Student: The nanobody covers a face of Rhizobium Tfp pilus assembly protein FimT made mostly of strands, with nonpolar, aromatic and acidic patches.

The target is: MSMKTLILSAAIVFASTAAFAGGNVSVTSQSGTGNMAATGQVGHGNFSGIGQVGKGNYAQSLQSGKNNISATAQFGKANQSYTNQAGKANLSATVQFGHSNYSETDQSGKGNMSVTVQH

The starting binder is: QVQLVETGGGLVQAGGSLRLSCATSGFISSTDSVGWYRQAPGKERELVASILPSGRAFYADSVKGRFTISRDNAKNTISLEMNSLKPDDTAVYYCNIIRPGSRWDENWGQGTQVTVSS

Predicted structure:
Amino acid sequence: MSMKTLILSAAIVFASTAAFAGGNVSVTSQSGTGNMAATGQVGHGNFSGIGQVGKGNYAQSLQSGKNNISATAQFGKANQSYTNQAGKANLSATVQFGHSNYSETDQSGKGNMSVTVQH
Amino acid sequence: QVQLVETGGGLVQAGGSLRLSCATSGFISSTDSVGWYRQAPGKERELVASILPSGRAFYADSVKGRFTISRDNAKNTISLEMNSLKPDDTAVYYCNIIRPGSRWDENWGQGTQVTVSS
Repeated sequence: MSMKTLILSAAIVFASTAAFAGGNVSVTSQSGTGNMAATGQVGHGNFSGIGQVGKGNYAQSLQSGKNNISATAQFGKANQSYTNQAGKANLSATVQFGHSNYSETDQSGKGNMSVTVQH
Repeated sequence: QVQLVETGGGLVQAGGSLRLSCATSGFISSTDSVGWYRQAPGKERELVASILPSGRAFYADSVKGRFTISRDNAKNTISLEMNSLKPDDTAVYYCNIIRPGSRWDENWGQGTQVTVSS
């Protein structure tokens, strides 16, 4: 199983649980020093997961609409990620390793899928 | 907690233009994203546009090519230029800031009404 397939499979399984809840769900897990995360959600059925391990990582997700899924994982130092989703059933997974990586993911419309891996 | 005051709404004919302004009571940080949202009667609030610290903007499909978001960090203001307005743009418009530690779901201003008549 490729890394992209594994990441997508994990995001789908996690989001399926959130979709059953019917509301918006945001889960943030931080380990280390000075990691910062912010999530904005309008609409319903949206899921955002942010995991940060290390030092000075920054992650932000913004979701508008229905059943959008965002998962962000950062491992290392000073990585930055911004995810914007507007519409229905958009899926974004971002994984950053190492130092000072920067990612912006913008999805509008229906059923768009993005997987980003940086190291 | 940042206070947000939206101005510039009004009644316009279809095809017209308006410029909305948002004054914030606090400093807009270099890492904040700022945005405009709208809520029409009986509908959920939706994103209209957001702008990243880099100056890169993200728009909902329904407004692309017609609306322009901007920010002035020195003046603590966020603006939305709206052109080619349609009746479907009728809503109360709100601004907001995404930052760590804010109560996002509880930190909305009064909004400004935009009404577009055919």

Tutor: Nothing here is measured: structures and outcomes alike are computed predictions. Numbering is sequential along each chain, not an antibody scheme, and every swap changes the binder.

Student: What does D105E in CDR3 do?

Tutor: It is computed to be strongly unfavorable, so the start remains the running best. The aspartate has no steady target contact, yet the longer glutamate leaves the binder's placement uncertain. The contacts don't explain this.

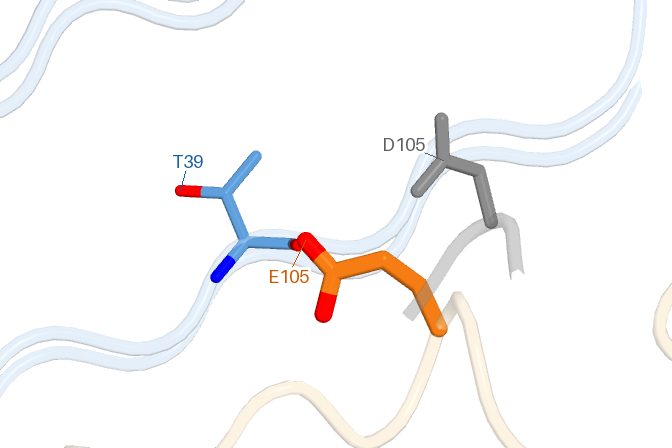
D105E is shown near target T39, with the old side chain gray, the new one orange and the target blue. Here and below, any dashes link polar atoms that lie close in one sampled model; a bond that most other predictions lack is treated as absent in the text.

Student: And S33D/Y59Q, in CDR1 and CDR2?

Tutor: That pair is computed to be unfavorable. S33 hydrogen-bonds to target Q60, whereas aspartate only grazes it. Either residue at 59 just brushes target S108, so the lost bond is the likelier cause, though neither swap is isolated.

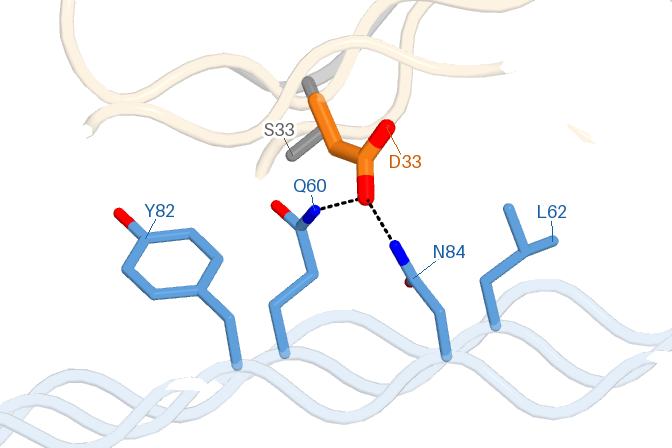
S33D is shown with target Q60, L62, Y82 and N84.

Student: What about S33L/P53S/R56Y/P100V, across all three CDRs?

Tutor: The computed effect is strongly unfavorable, with no reliable pose. Beforehand, S33 bonds to target Q60, R56 forms salt bridges with target E104 and D106, and P53 and P100 rest against target Y82 and Y58, respectively. Any of these could matter.

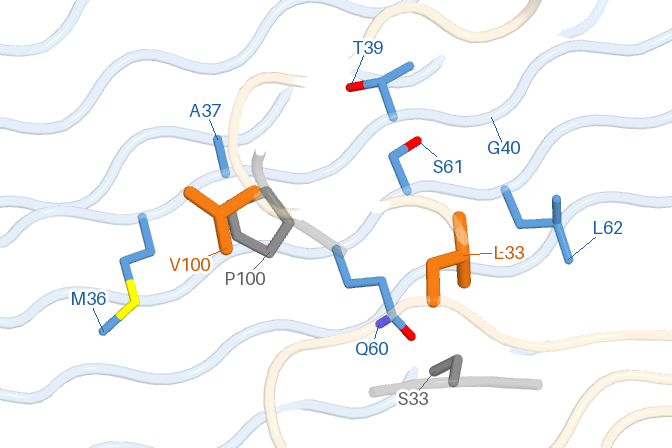
P100V and S33L appear with target M36, A37, Q60 and L62.

Student: How does P100K fare alone?

Tutor: It is computed to be highly unfavorable. This CDR3 proline lies against target M36, A37, A38 and Y58, while the lysine variant cannot be placed confidently. A flexible, charged residue may suit that largely nonpolar patch poorly, or fail to hold the loop's shape.

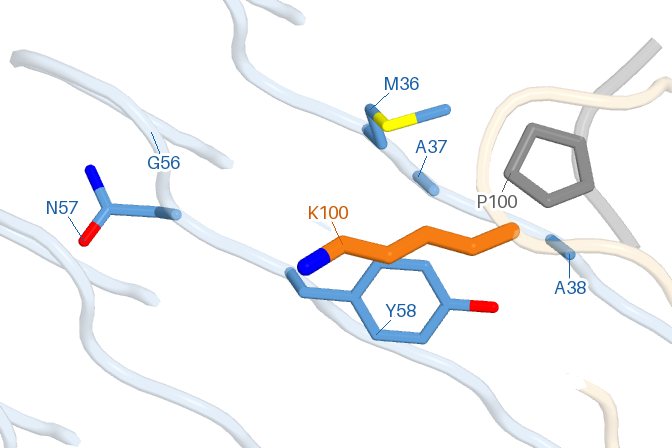
P100K is laid onto the earlier pose beside target M36, A37, A38 and Y58.

Student: What comes of S54W/R56S in CDR2?

Tutor: This step is computed to be very unfavorable. S54 hydrogen-bonds to target E104, and R56 pairs with target E104 and D106; afterward the pose is uncertain. Added bulk or lost positive charge beside those acids could be responsible.

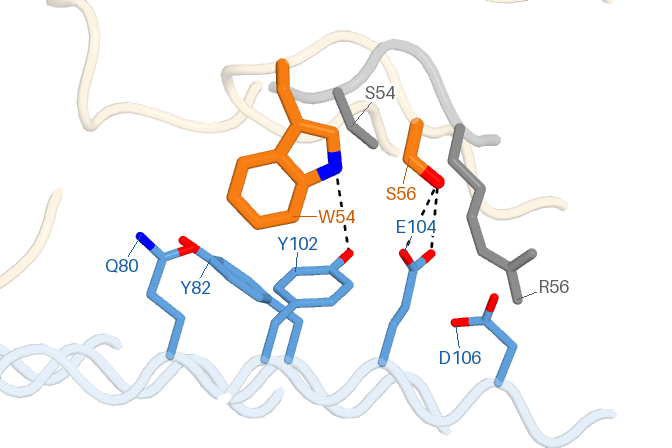
S54W/R56S is shown with target Y82, Y102, E104 and D106.

Student: And I98P in CDR3?

Tutor: It is computed to be unfavorable. Isoleucine contacts target A38, Q60 and L62, and its backbone hydrogen-bonds to Q60. Proline, which has no backbone NH, loses that bond and the A38 contact. Binder Y37 and L47 also leave target L62, suggesting that the disturbance spreads.

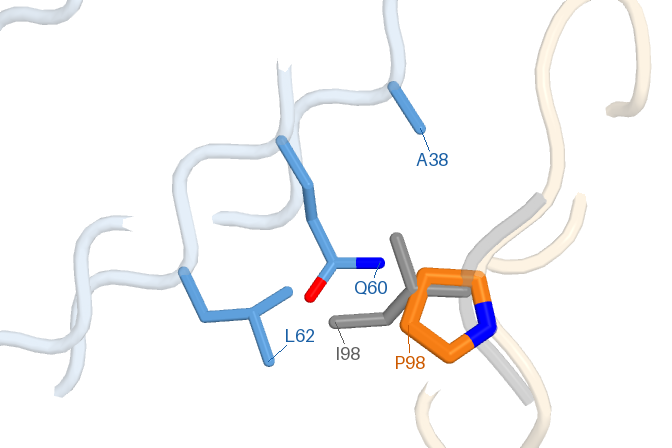
I98P is shown among target A38, Q60 and L62.

Student: What happens with F58Y in CDR2?

Tutor: The computed result is unfavorable. Phenylalanine spans target N84 to A86 and D106 to S108. Tyrosine hydrogen-bonds to D106 but keeps only that residue and N84 as partners. The pose shifts, and binder Y37 leaves target V42 and L62. Accommodating the hydroxyl apparently costs more than its bond returns.

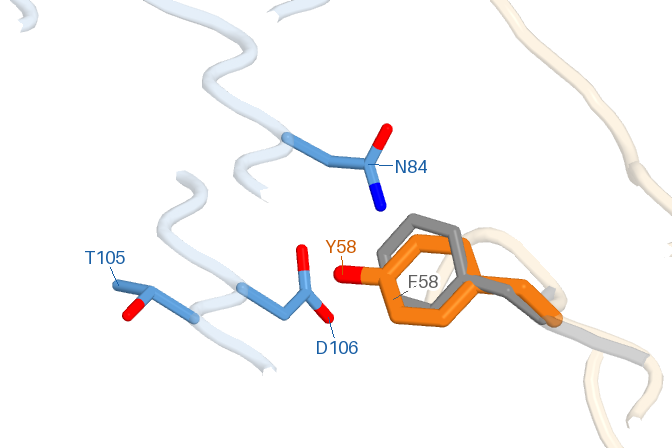
F58Y appears near target N84, T105 and D106, with the old binder laid onto the new pose.

Student: How about L52D/F58W/I98T/R99Y, in CDR2 and CDR3?

Tutor: Together they are computed to be strongly unfavorable, so the start is still the running best. No dependable pose emerges. L52 lies against target Y82 and E104, where aspartate might be repelled, but the well-packed F58 and I98 change too, as does the lightly engaged R99.

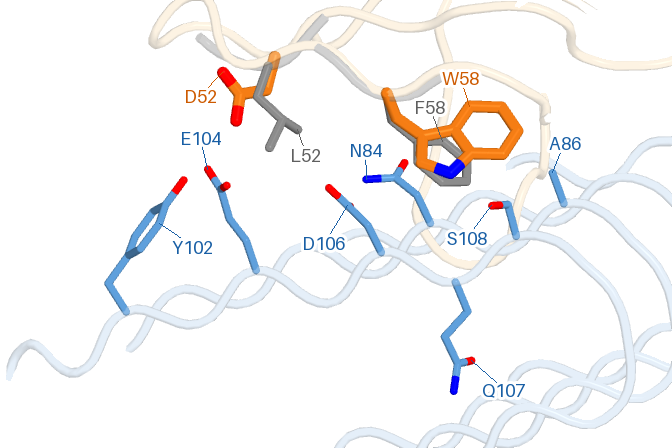
F58W and L52D are laid onto the earlier pose near target N84, E104, D106 and S108.

Student: What does R99G do in CDR3?

Tutor: It is computed to be favorable and becomes the running best. Arginine only grazes target A38; glycine skims A38, Y58 and Q60, while binder P100 loses its packing against target A37 and A38. Contacts don't explain the gain, though glycine may let the loop bend more comfortably.

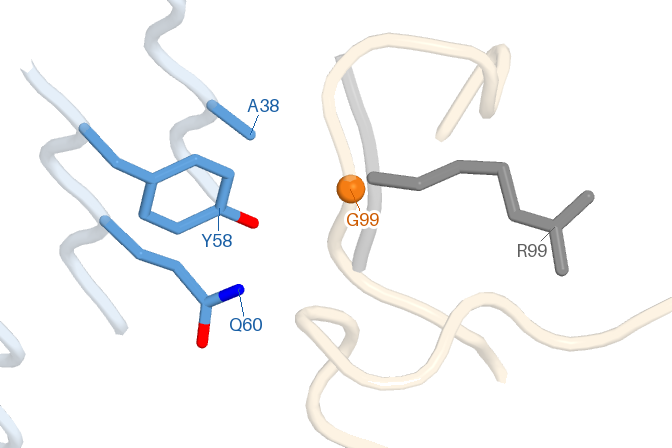
R99G is shown with target A38, Y58 and Q60.

Student: With G99 carried forward, what about I98S?

Tutor: That swap is computed to be highly unfavorable. Isoleucine's fit against target A38, Q60 and L62 gives way to an uncertain pose. Serine is probably too small and polar to fill the space.

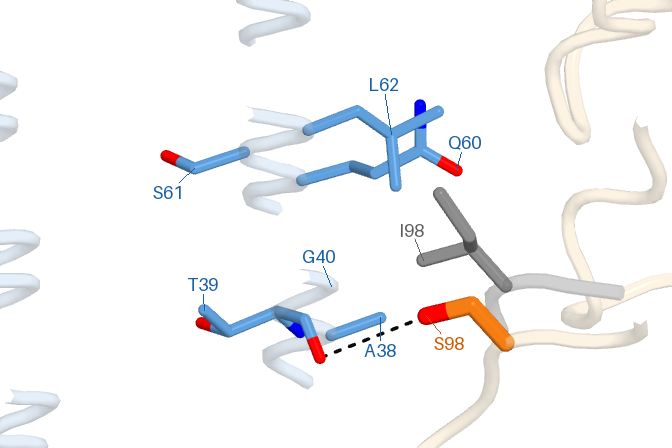
I98S appears with target A38, G40, Q60 and L62.

Student: And G99S?

Tutor: Serine is computed to be unfavorable, so glycine stays. Of the light contacts with target A38, Y58 and Q60, only A38 remains, although binder P100 and W104 gain packing. Glycine outdoing both serine and arginine suggests that backbone freedom matters here.

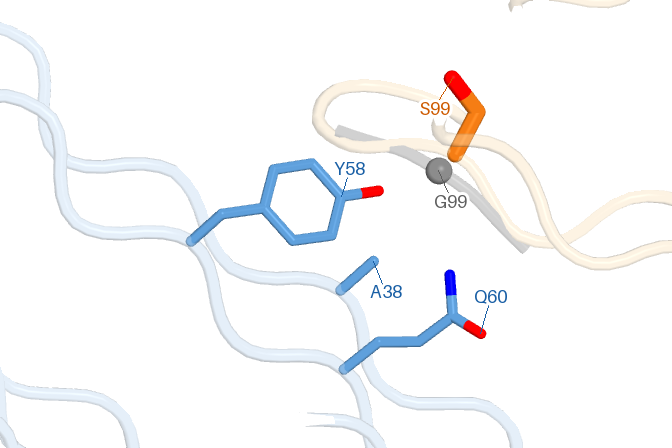
G99S is shown beside target A38, Y58 and Q60.

Student: What follows from L52K/W104F, in CDR2 and CDR3?

Tutor: The pair is computed to be favorable, and both join the running best. Lysine keeps leucine's contacts with target Y82 and E104 and adds salt bridges to E104 and D106. Phenylalanine meets target G40 and V42, where tryptophan in the preceding best meets just G40. Either charge pairing or nonpolar fit could account for the gain.

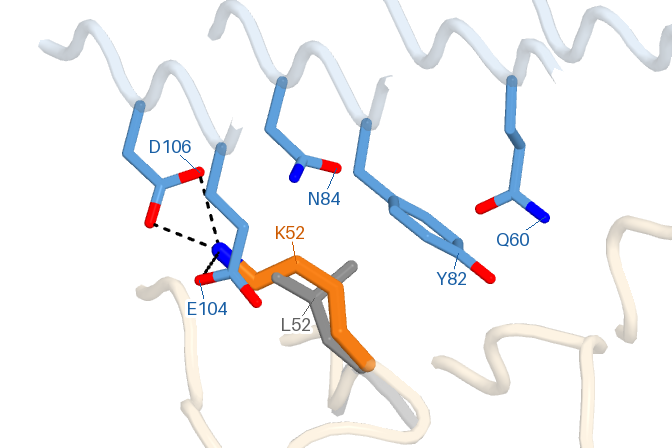
L52K is shown with target Y82, N84, E104 and D106.

Student: How does S33I/K52P/P53R/S54G fare, in CDR1 and CDR2?

Tutor: Its computed effect is very unfavorable, leaving no trustworthy placement. The swaps remove the side chains at 33, 52 and 54 that bond to target Q60, E104 and D106, plus the proline against target Y82. Moving a proline may also reshape CDR2.

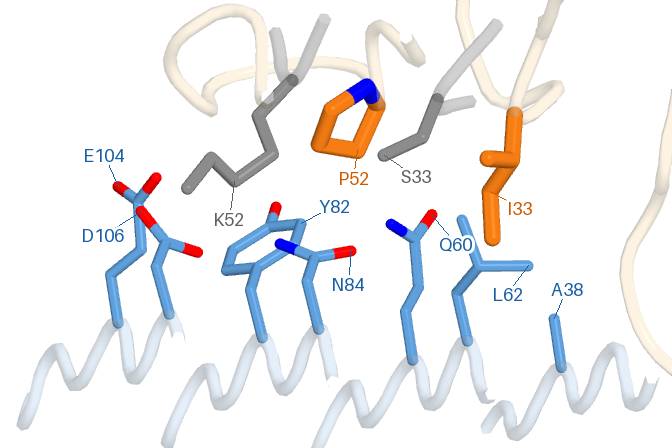
K52P and S33I appear with target Q60, Y82, E104 and D106.

Student: And F58L/P100R?

Tutor: This step is computed to be strongly unfavorable. Leucine retains only target N84 from the phenyl ring's broad footprint, and arginine keeps target M36 but loses Y58. New contacts elsewhere apparently don't compensate, and either swap could be at fault.

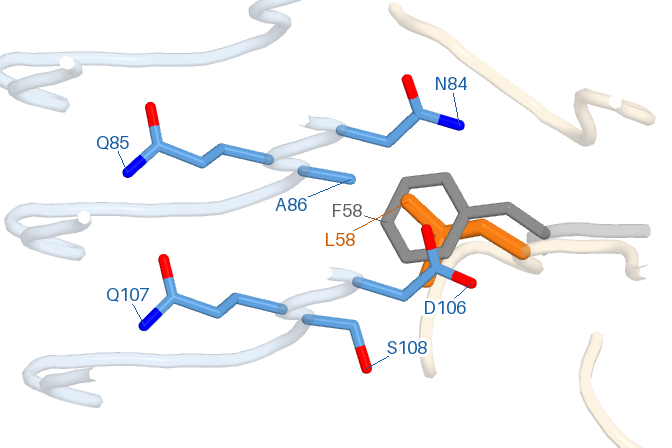
F58L is shown against target N84 to A86 and D106 to S108.

Student: What about T31Y/S50T/I98V/S102Y, across the three CDRs?

Tutor: The combination is computed to be favorable and becomes the running best. Y31 keeps target Y58 and reaches M36, its backbone bonding to target Q60 and Y82 instead of Y58 and Y82. T50 settles against target L62, which serine only grazes. V98 gives up L62 but retains target A38 and the Q60 bond, while binder F104 gains L62. Position 102 makes no steady contact either way. Better nonpolar coverage may help, but no single swap earns the credit.

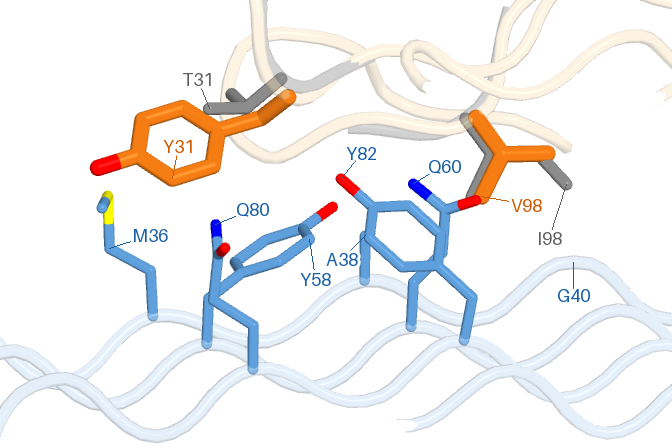
I98V and T31Y appear with target M36, A38, Y58, Q60 and Y82.

Student: What does S33Q/T50Y/V98Y/P100M do?

Tutor: It is computed to be highly unfavorable. Q33 and Y50 add hydrogen bonds to target N84 and D106, respectively, but Y98 loses the backbone bond to target Q60, and M100 loses target Y58. Although Y98 reaches target L62, binder positions 37, 47 and 50 all leave it. The larger side chains may crowd the interface.

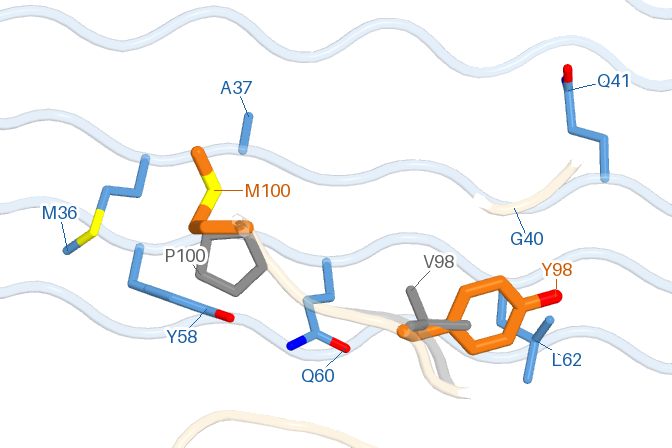
V98Y and P100M are shown with target M36, G40, Y58, Q60 and L62.

Student: Which design is best overall?

Tutor: The one carrying T31Y/S50T/L52K/I98V/R99G/S102Y/W104F, which is computed to be far more favorable than the start, with a confidently predicted interface.

Its sequence is: QVQLVETGGGLVQAGGSLRLSCATSGFISSYDSVGWYRQAPGKERELVATIKPSGRAFYADSVKGRFTISRDNAKNTISLEMNSLKPDDTAVYYCNIVGPGYRFDENWGQGTQVTVSS

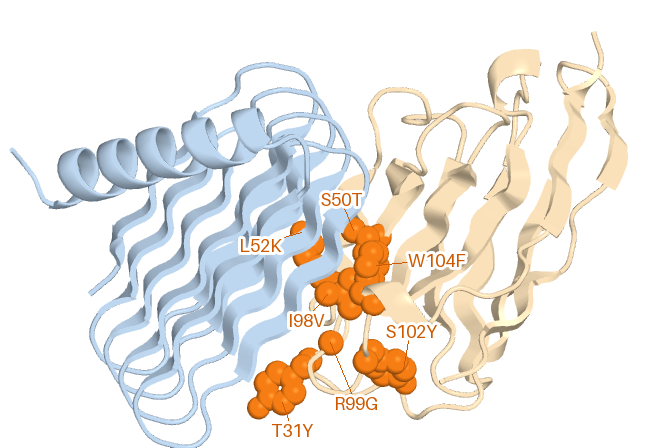
The whole final complex has the target in pale blue, the binder in pale orange and side chains that differ from the start as orange spheres.

Student: So what does this target want from a binder?

Tutor: The predictions favor nonpolar cover for target V42 and L62, supplied by framework Y37, L47 and W108 together with T50 and F104. Target M36 and Y58 are met by the rings of binder Y31 and P100. Around target Q60, the favored binder has a small hydrogen-bonding serine at 33 and a branched hydrophobe with an intact backbone bond at 98, followed by glycine at 99.

At the acidic patch of target E104 and D106, they favor positive and hydrogen-bonding partners, namely K52, R56 and S54, with phenylalanine at binder 58 lying across the neighboring strands. Several of these preferences rest on grouped swaps and remain tentative.

Single swaps argue against binder tyrosine at 58, proline or serine at 98, serine at 99, lysine at 100 and glutamate at 105. More broadly, the predictions favor preserving close packing over gaining a hydrogen bond at its expense.